The target is a histidine phosphatase family protein from a Tissierellia bacterium.

Target sequence: MKVSFLRHAQTQANRDGILQGRTDTPISDIGVEQANEAAKKWKDISVDCVYCSPLLRARQTAEIVLKGRDVPVIFDDRLSERYFGEFQMRSVEDLLAAGFEWERSYSEYDYSLFGIESLGSVRDRVNSFLEDLKKEPFNHVLIISHGAVAMLFRLYFLGGKLLWDEQKIDNCHWVEYWLER

Starting minibinder: MEREKYLKYKISEVRLELDDGTVIELEADGEDLLDEILKVAKSSGSSVYLSVKFEDSDKWVRIMLNPNSSPKKLEKYIALAARLLQRSGGRSFV

This is the structural model for those sequences.
């Protein structure tokens, strides 16, 4: 099964270096243009089913990218962004200043004292989703979700060490994986 | 004609959410339920969200509707969401 992962279109918070997490923010005017350009590329690509994060920015991206297409779009809360607790809607700089280290967040370090969802929690819900998806008779699915979730998709399919700055997917960009049953 | 496939899934509650926040409750046992859902979706002219609750679960499943769909395809989409709900131990969308 071909699995395409598309990161939602840009929000103003993305442009400003603000962590969103589970905060339900809309896409920006630039995000709308990004989603329109993605729609042009996706209009002729065969897709059997779309799974989308329930967060507004992912829903709005799906509405634009899939406009006029008759494909099932199913919302799954396992595709929601990593929860960032009290740091949601604060700058990435504030998070780093408080002692958050991206490499530690992809190891055994526990950030729960900051109210941040553990990497293990994100991994477990991503793995649960992909194991359920294996049972479906689809040839190609599209996933519309978020930056941290994209990293755990990468971990599932490719393994290895996660490196945020080198491996993150840009807004409205996508990567393709092959899910074996 | 395509009604028999609708009866395959035991739906207990059906809601449509329009882009202005309006919530419309529909009769889950109506003979023309799928046609009525699509009629509302076409008349709104924008994104419409279908929320369905099954008799064997107290959880809601949410689907983004395409107003140009058909009753046969809509039944298939609901069936896919029902399988997902059963496998995942139930998902709620709010």
């Amino acid at each position: 099964m071909k699995v395409s992962f598309l990161r939602h279109a840009q929000t103003q918070a993305n442009r400003d270096g603000i962590l969103q997490g589970r905060t339900d923010t809309p896409i920006s005017d630039i995000g709308v243009e990004q989603a329109n350009e993605a729609a042009k590329k996706w209009k002729d690509i065969s897709v059997d089913c779309v799974y989308c994060s329930p967060l507004l920015r992912a829903r709005q991206t799906a509405e634009i990218v899939l406009k006029g297409r008759d494909v099932p779009v199913i919302f799954d809360d396992r595709l929601s962004e990593r929860y960032f607790g009290e740091f949601q809607m604060r700058s990435v700089e504030d998070l780093l200043a408080a002692g958050f280290e991206w490499e530690r967040s992809y190891s055994e370090y526990d950030y729960s004292l900051f109210g941040i969802e553990s990497l293990g929690s994100v991994r477990d819900r991503v793995n649960s989703f992909l194991e359920d998806l294996k049972k479906e008779p689809f040839n190609h699915v599209l996933i519309i979700s978020h930056g941290a979730v994209a990293m755990l998709f990468r971990l599932y399919f490719l393994g290895g060490k996660l490196l945020w700055d080198e491996q993150k997917i840009d807004n409205c960009h996508w990567v393709e994986y092959w899910l074996e049953r | 004609m395509e009604r028999e496939k609708y009866l395959k899934y035991k739906i207990s509650e059906v809601r449509l959410e329009l882009d202005d926040g309006t919530v419309i409750e529909l009769e889950a046992d109506g003979e023309d339920l799928l046609d009525e859902i699509l009629k509302v979706a076409k008349s709104s002219g924008s994104s419409v969200y279908l929320s369905v609750k099954f008799e064997d679960s107290d959880k809601w499943v949410r689907i983004m509707l395409n107003p140009n769909s058909s009753p046969k395809k809509l039944e298939k989409y609901i069936a896919l969401a029902a399988r997902l709900l059963q496998r995942s131990g139930g998902r709620s969308f709010v």

The structures and binding effects described here, however plausible, are computed predictions and have not been measured.

## Round 1

Y77H, L80A, R87L and F93R are introduced together. Binder Y77 hydrogen-bonds to target D70, L80 lies against target P72 and F138, R87 pairs with target E136, and F93 touches target F75. Predicted binding is essentially unchanged, so the starting design remains the incumbent. These hydrogen bonds and the salt bridge disappear, but a new backbone hydrogen bond between binder R62 and target F75 may compensate.

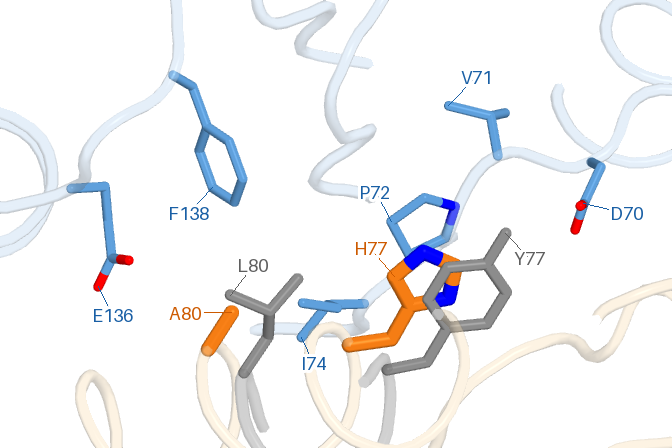
Y77H and L80A, with old side chains gray, new ones orange, and target D70, V71, P72, I74, E136 and F138 blue. Throughout, dashed lines are the polar contacts of just the one model drawn; a bond that most other predictions lack is treated as absent in the text.

## Round 2

I63L alters a strand residue that grazes target V73 and F75, and N68F a loop residue without a stable partner. Predicted binding is improved, and both are kept. L63 rests against target I74, while binder R62 gains a backbone hydrogen bond to target F75. Since F68 makes no lasting contact, better seating of the strand is the likelier explanation, although neither mutation is tested alone.

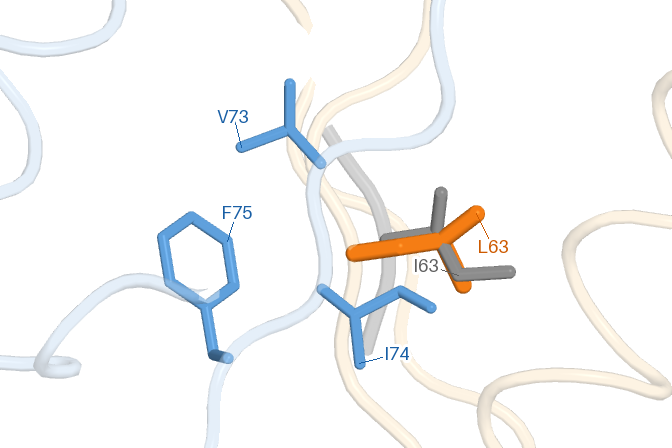
I63L beside target V73, I74 and F75.

## Round 3

Y49F removes the hydroxyl from a ring lying on target R59 and F75, while Y77R replaces the tyrosine engaging target D70, V71 and P72. The variant is predicted to bind far worse. No reliable complex emerges, so lost aromatic packing at binder position 77 is only a possible cause.

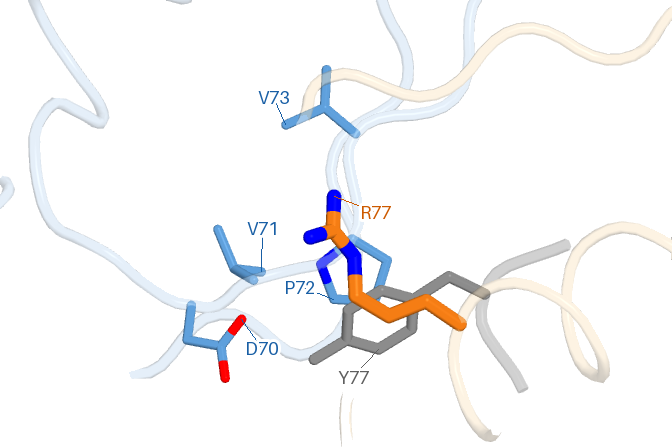
Y77R near target D70, V71, P72 and V73.

## Round 4

K73R and R83F alter residues that form salt bridges with target D70 and E136, respectively. Predicted binding is sharply reduced, and the binder cannot be placed with confidence. Phenylalanine cannot preserve an ion pair, and the bulkier arginine may fit poorly, but their effects cannot be separated.

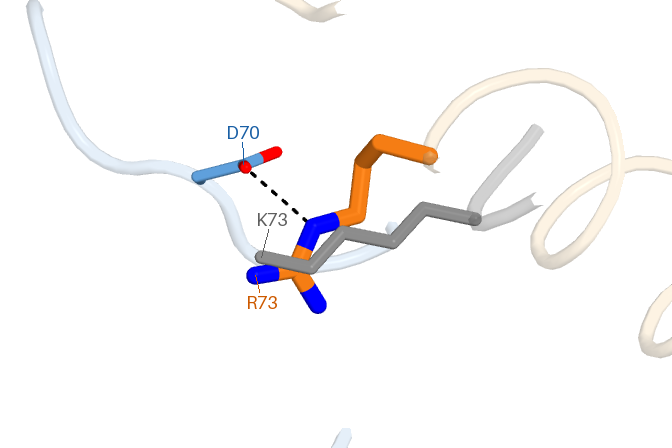
K73R with target D70.

## Round 5

R87N and S88N change helix neighbors: R87 contacts target D132, K135 and E136, whereas S88 only brushes target R78 and D132. Predicted binding is about the same, and the incumbent stays. N87 loses the salt bridge, while N88 hydrogen-bonds to target R78, perhaps an even exchange.

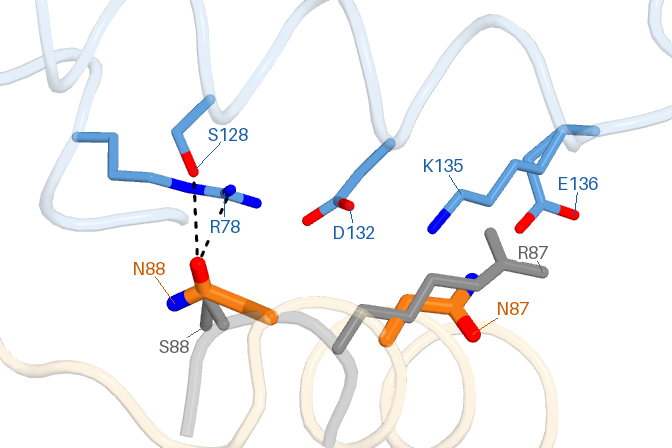
R87N and S88N among target R78, S128, D132, K135 and E136.

## Round 6

This round combines Y77E, L80Y, A81G and F93N. The first three positions cover target D70 to P72, I74 and F138, and binder F93 now touches target R78 and R125. Predicted binding is greatly reduced, with no dependable arrangement of the complex. Repulsion between binder E77 and target D70 is one of several possible causes.

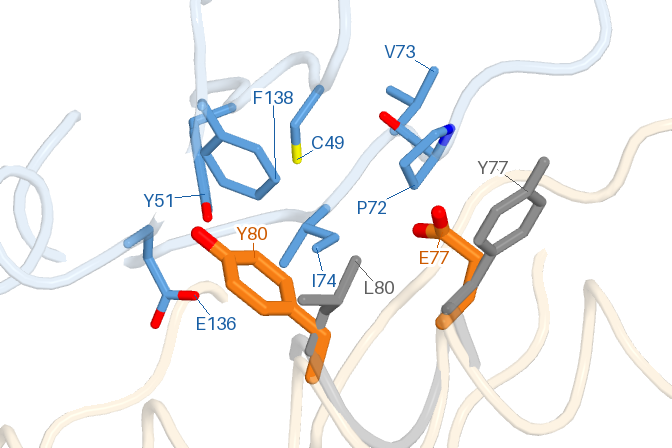
L80Y and Y77E overlaid on the incumbent's pose, near target Y51, P72, I74 and F138.

## Round 7

M64T replaces a methionine that lies against target E63, V73 and F75 and pairs its backbone with that of V73. Alongside it, R91Y replaces a hydrogen-bond partner of target S128. The design is predicted to bind much worse, and its placement is uncertain. A short, polar threonine may fail to cover the methionine's patch, though R91Y could also contribute.

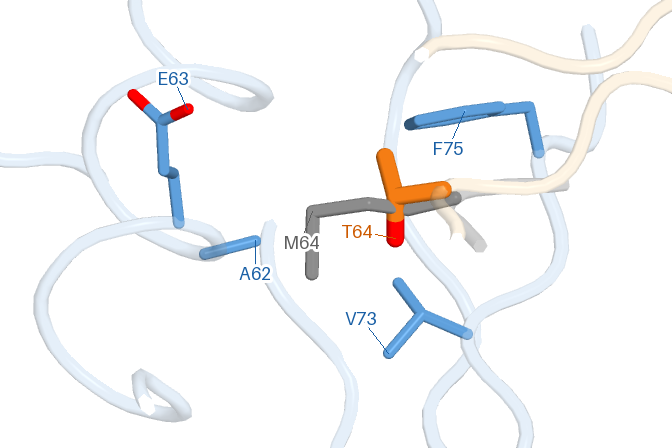
M64T with target A62, E63, V73 and F75.

## Round 8

Y77H is tested alone, replacing the tyrosine that hydrogen-bonds to both the side chain and backbone of target D70. Predicted binding is reduced. Histidine still touches target D70, V71 and P72 but makes neither bond, suggesting that tyrosine's reach and hydroxyl matter in this background.

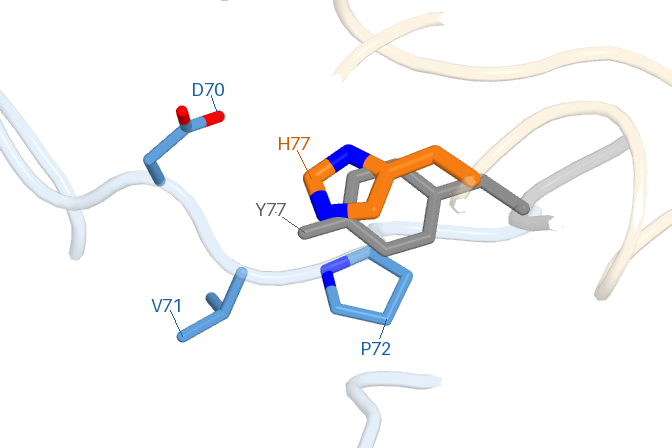
Y77H beside target D70, V71 and P72.

## Round 9

The mutations are D19Y, M64I, S69A and L84I. Binder D19 sits near like-charged target E63, M64 covers target V73 and F75, S69 hydrogen-bonds to target D70, and L84 touches target Y51 and D132. Predicted binding is severely reduced. Without a trustworthy structure the cause stays open, although isoleucine, β-branched like threonine, may fit position 64 poorly.

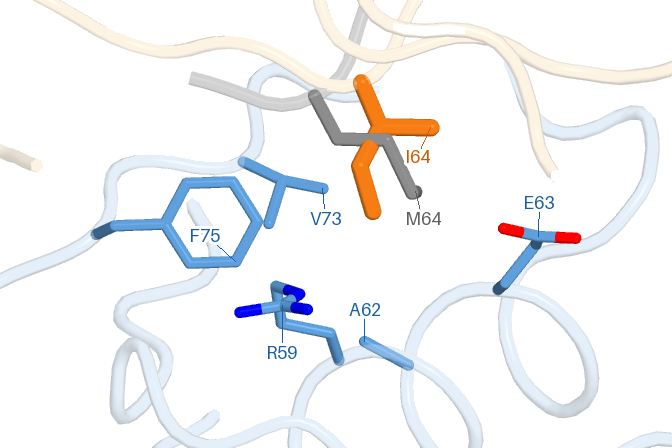
M64I among target R59, A62, E63, V73 and F75.

## Round 10

E17A trims a residue in slight contact with target R59, and Y77R again replaces the tyrosine on target D70 to P72. This pair is predicted to bind far worse and yields no convincing complex. The recurrence casts suspicion on R77 without isolating it.

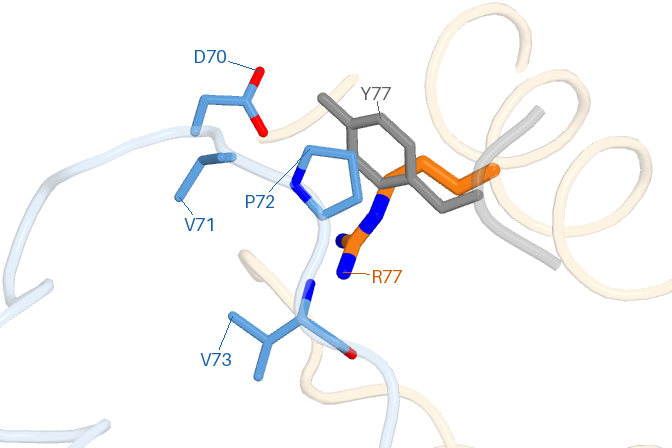
Y77R with target D70, V71, P72 and V73.

## Round 11

R15K, S47P, A81G and V94R come together. Binder R15 has no regular partner, S47 hydrogen-bonds to target E63, A81 touches target I74, and V94 skims target R22. With predicted binding effectively unchanged, none is kept. P47 retains contact without the hydrogen bond, and G81 loses most of its packing. A bond from binder N66 to the backbone of target R69 may offset these losses.

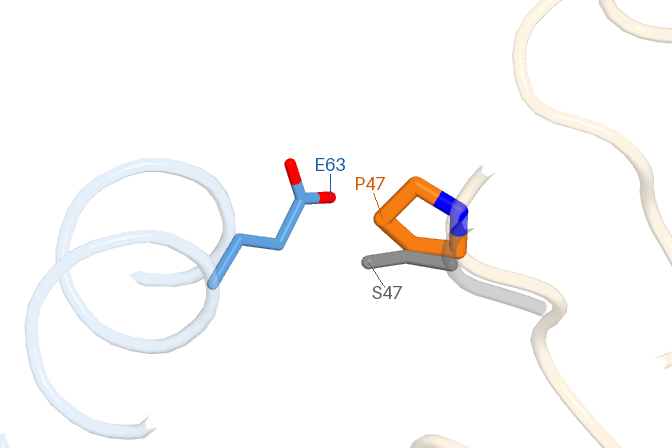
S47P next to target E63.

## Round 12

Y49I replaces the ring on target R59 and F75, while Y77H replaces the partner of target D70. Predicted binding is roughly unchanged, and the incumbent stands. I49 keeps both contacts, and H77 again lacks the hydrogen bonds. Because Y77H alone is unfavorable, Y49I appears to compensate, perhaps because a purely nonpolar side chain suits this site.

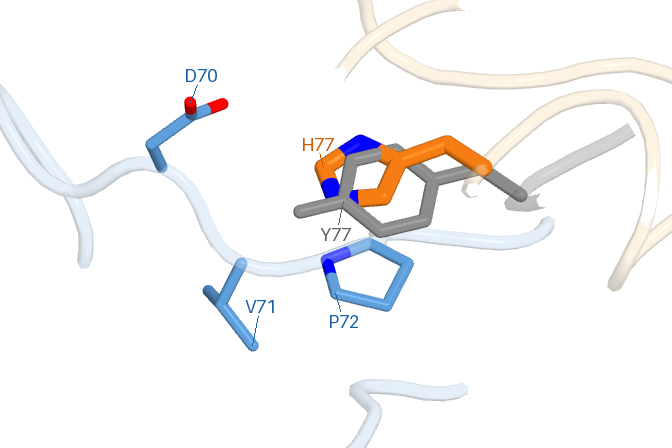
Y77H near target D70, V71 and P72.

## Round 13

L63I, M64K, N66Q and L80H are combined. Binder L63 and M64 lie along target V73 to F75, N66 hydrogen-bonds to target D70, and L80 meets target P72 and F138. Predicted binding is strongly reduced, leaving the geometry unresolved. A lysine charge on the largely nonpolar methionine site may be costly, but no single mutation can be blamed.

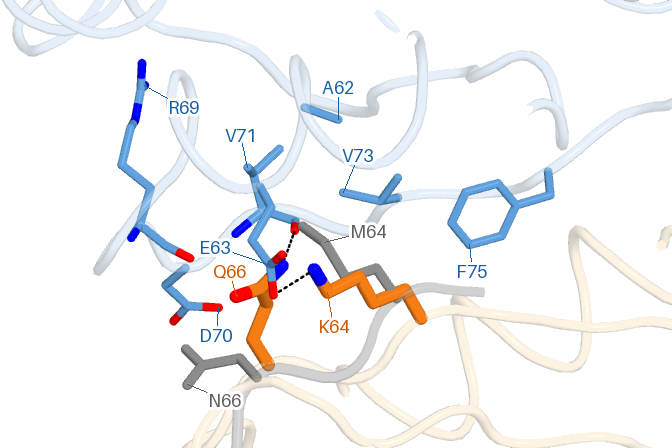
M64K and N66Q with target E63, R69, D70, V73 and F75.

## Round 14

Y49F and N66Q are paired, changing the ring on target R59 and F75 and the amide bonded to target D70. The variant is predicted to bind better and becomes the incumbent. F49 preserves the packing, whereas Q66 only grazes target L66, G68 and R69. These contacts do not explain the gain, though it fits a nonpolar preference at binder position 49.

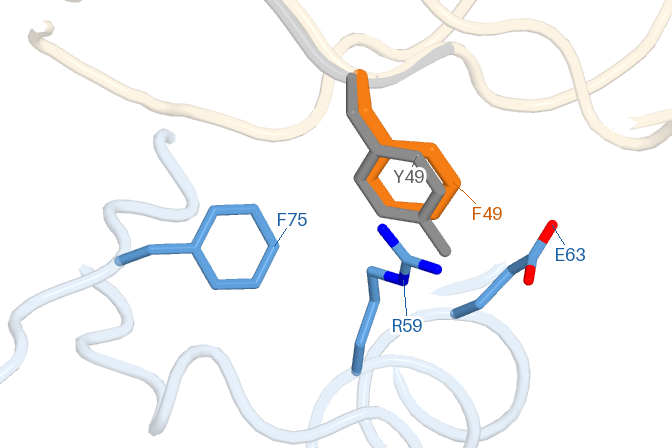
Y49F beside target R59, E63 and F75.

## Round 15

R83K changes a helix residue paired with target E136. Predicted binding is practically unchanged, so arginine stays. Lysine forms the same salt bridge, suggesting that either positive side chain serves.

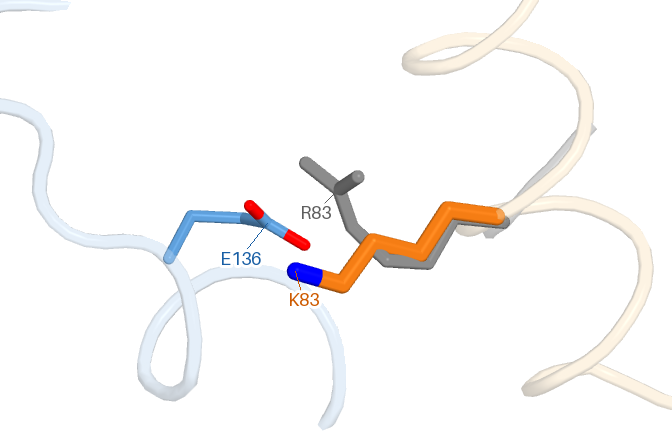
R83K with target E136.

## Round 16

L84N puts an amide in place of a helix leucine resting on target Y51. Predicted binding is improved, and the mutation is carried forward. N84 keeps that contact, touches target I74 and hydrogen-bonds to target D76. Similar in size to leucine, it probably adds a polar interaction without sacrificing fit.

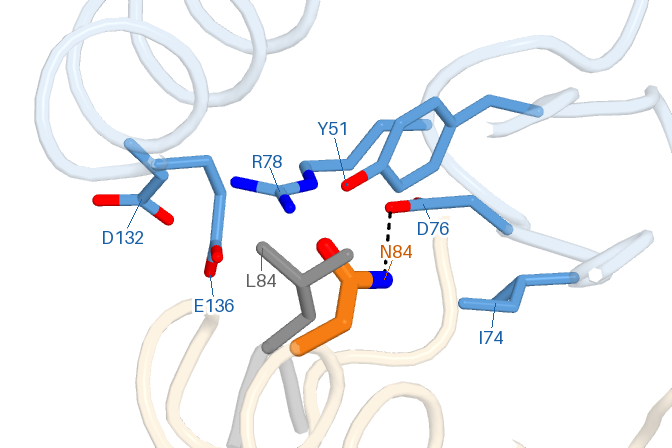
L84N among target Y51, I74, D76 and R78.

## Round 17

This round introduces D19K, S47A, F68N and R87L. Binder D19 and S47 adjoin target E63, F68 now lies on target G68 to D70, and R87 pairs with target E136. The design is predicted to bind better, and all four are retained. K19 touches target E63, A47 and N68 make only light contact, and L87 stays on target D132 and K135 without the salt bridge. Binder Q66 gains a hydrogen bond to the backbone of target G68. Relief of repulsion at position 19 is plausible but not isolated.

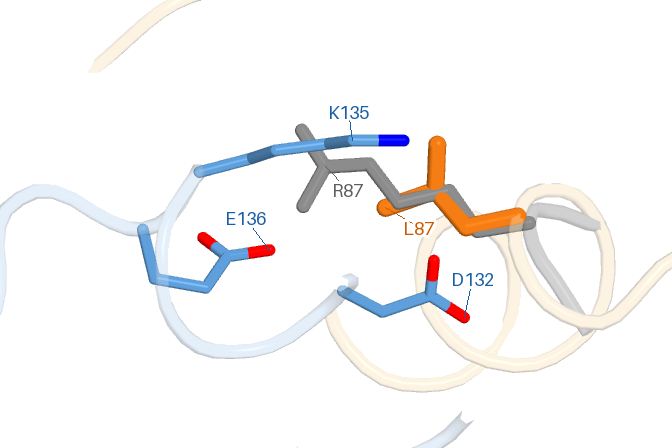
R87L with target D132, K135 and E136.

## The resulting design

The best design comes from round 17 and is predicted to bind far better than the start, with a confidently modelled interface. It carries D19K, S47A, Y49F, I63L, N66Q, L84N and R87L, position 68 having reverted to asparagine.

Final sequence: MEREKYLKYKISEVRLELKDGTVIELEADGEDLLDEILKVAKSSGSAVFLSVKFEDSDKWVRLMLQPNSSPKKLEKYIALAARNLQLSGGRSFV

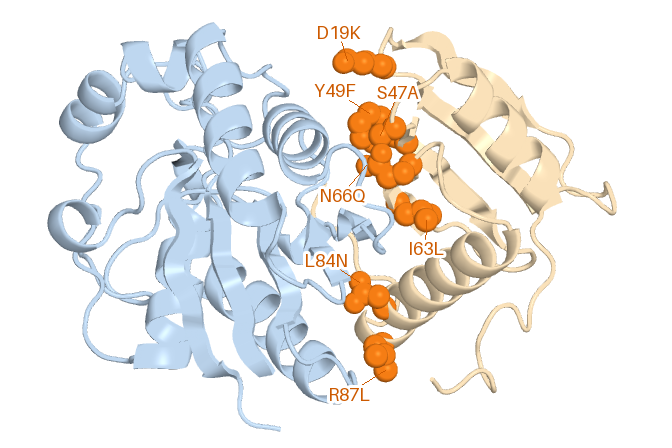
The final complex, with the target pale blue, the binder pale orange, and side chains that differ from the start as orange spheres.

The predictions favor a binder strand that pairs its backbone with target V73 and F75 through M64 and R62, with flexible, nonpolar methionine covering the adjacent surface. Hydrophobic binder F49 lies on target R59 and F75, and L80 on target P72, I74 and F138. Binder Y77 supplies both packing and hydrogen bonds at target D70, while a small amide at position 84, facing target D76, gives the only gain from a lone mutation.

Around this core, the predictions favor positive binder residues at 73, 83 and perhaps 19, opposite target D70, E136 and E63, whereas position 87 needs no charge. They argue against histidine at 77 and, less certainly because other mutations accompany them, against charged residues at 77, β-branched or charged residues at 64, and loss of the positive charge at 83.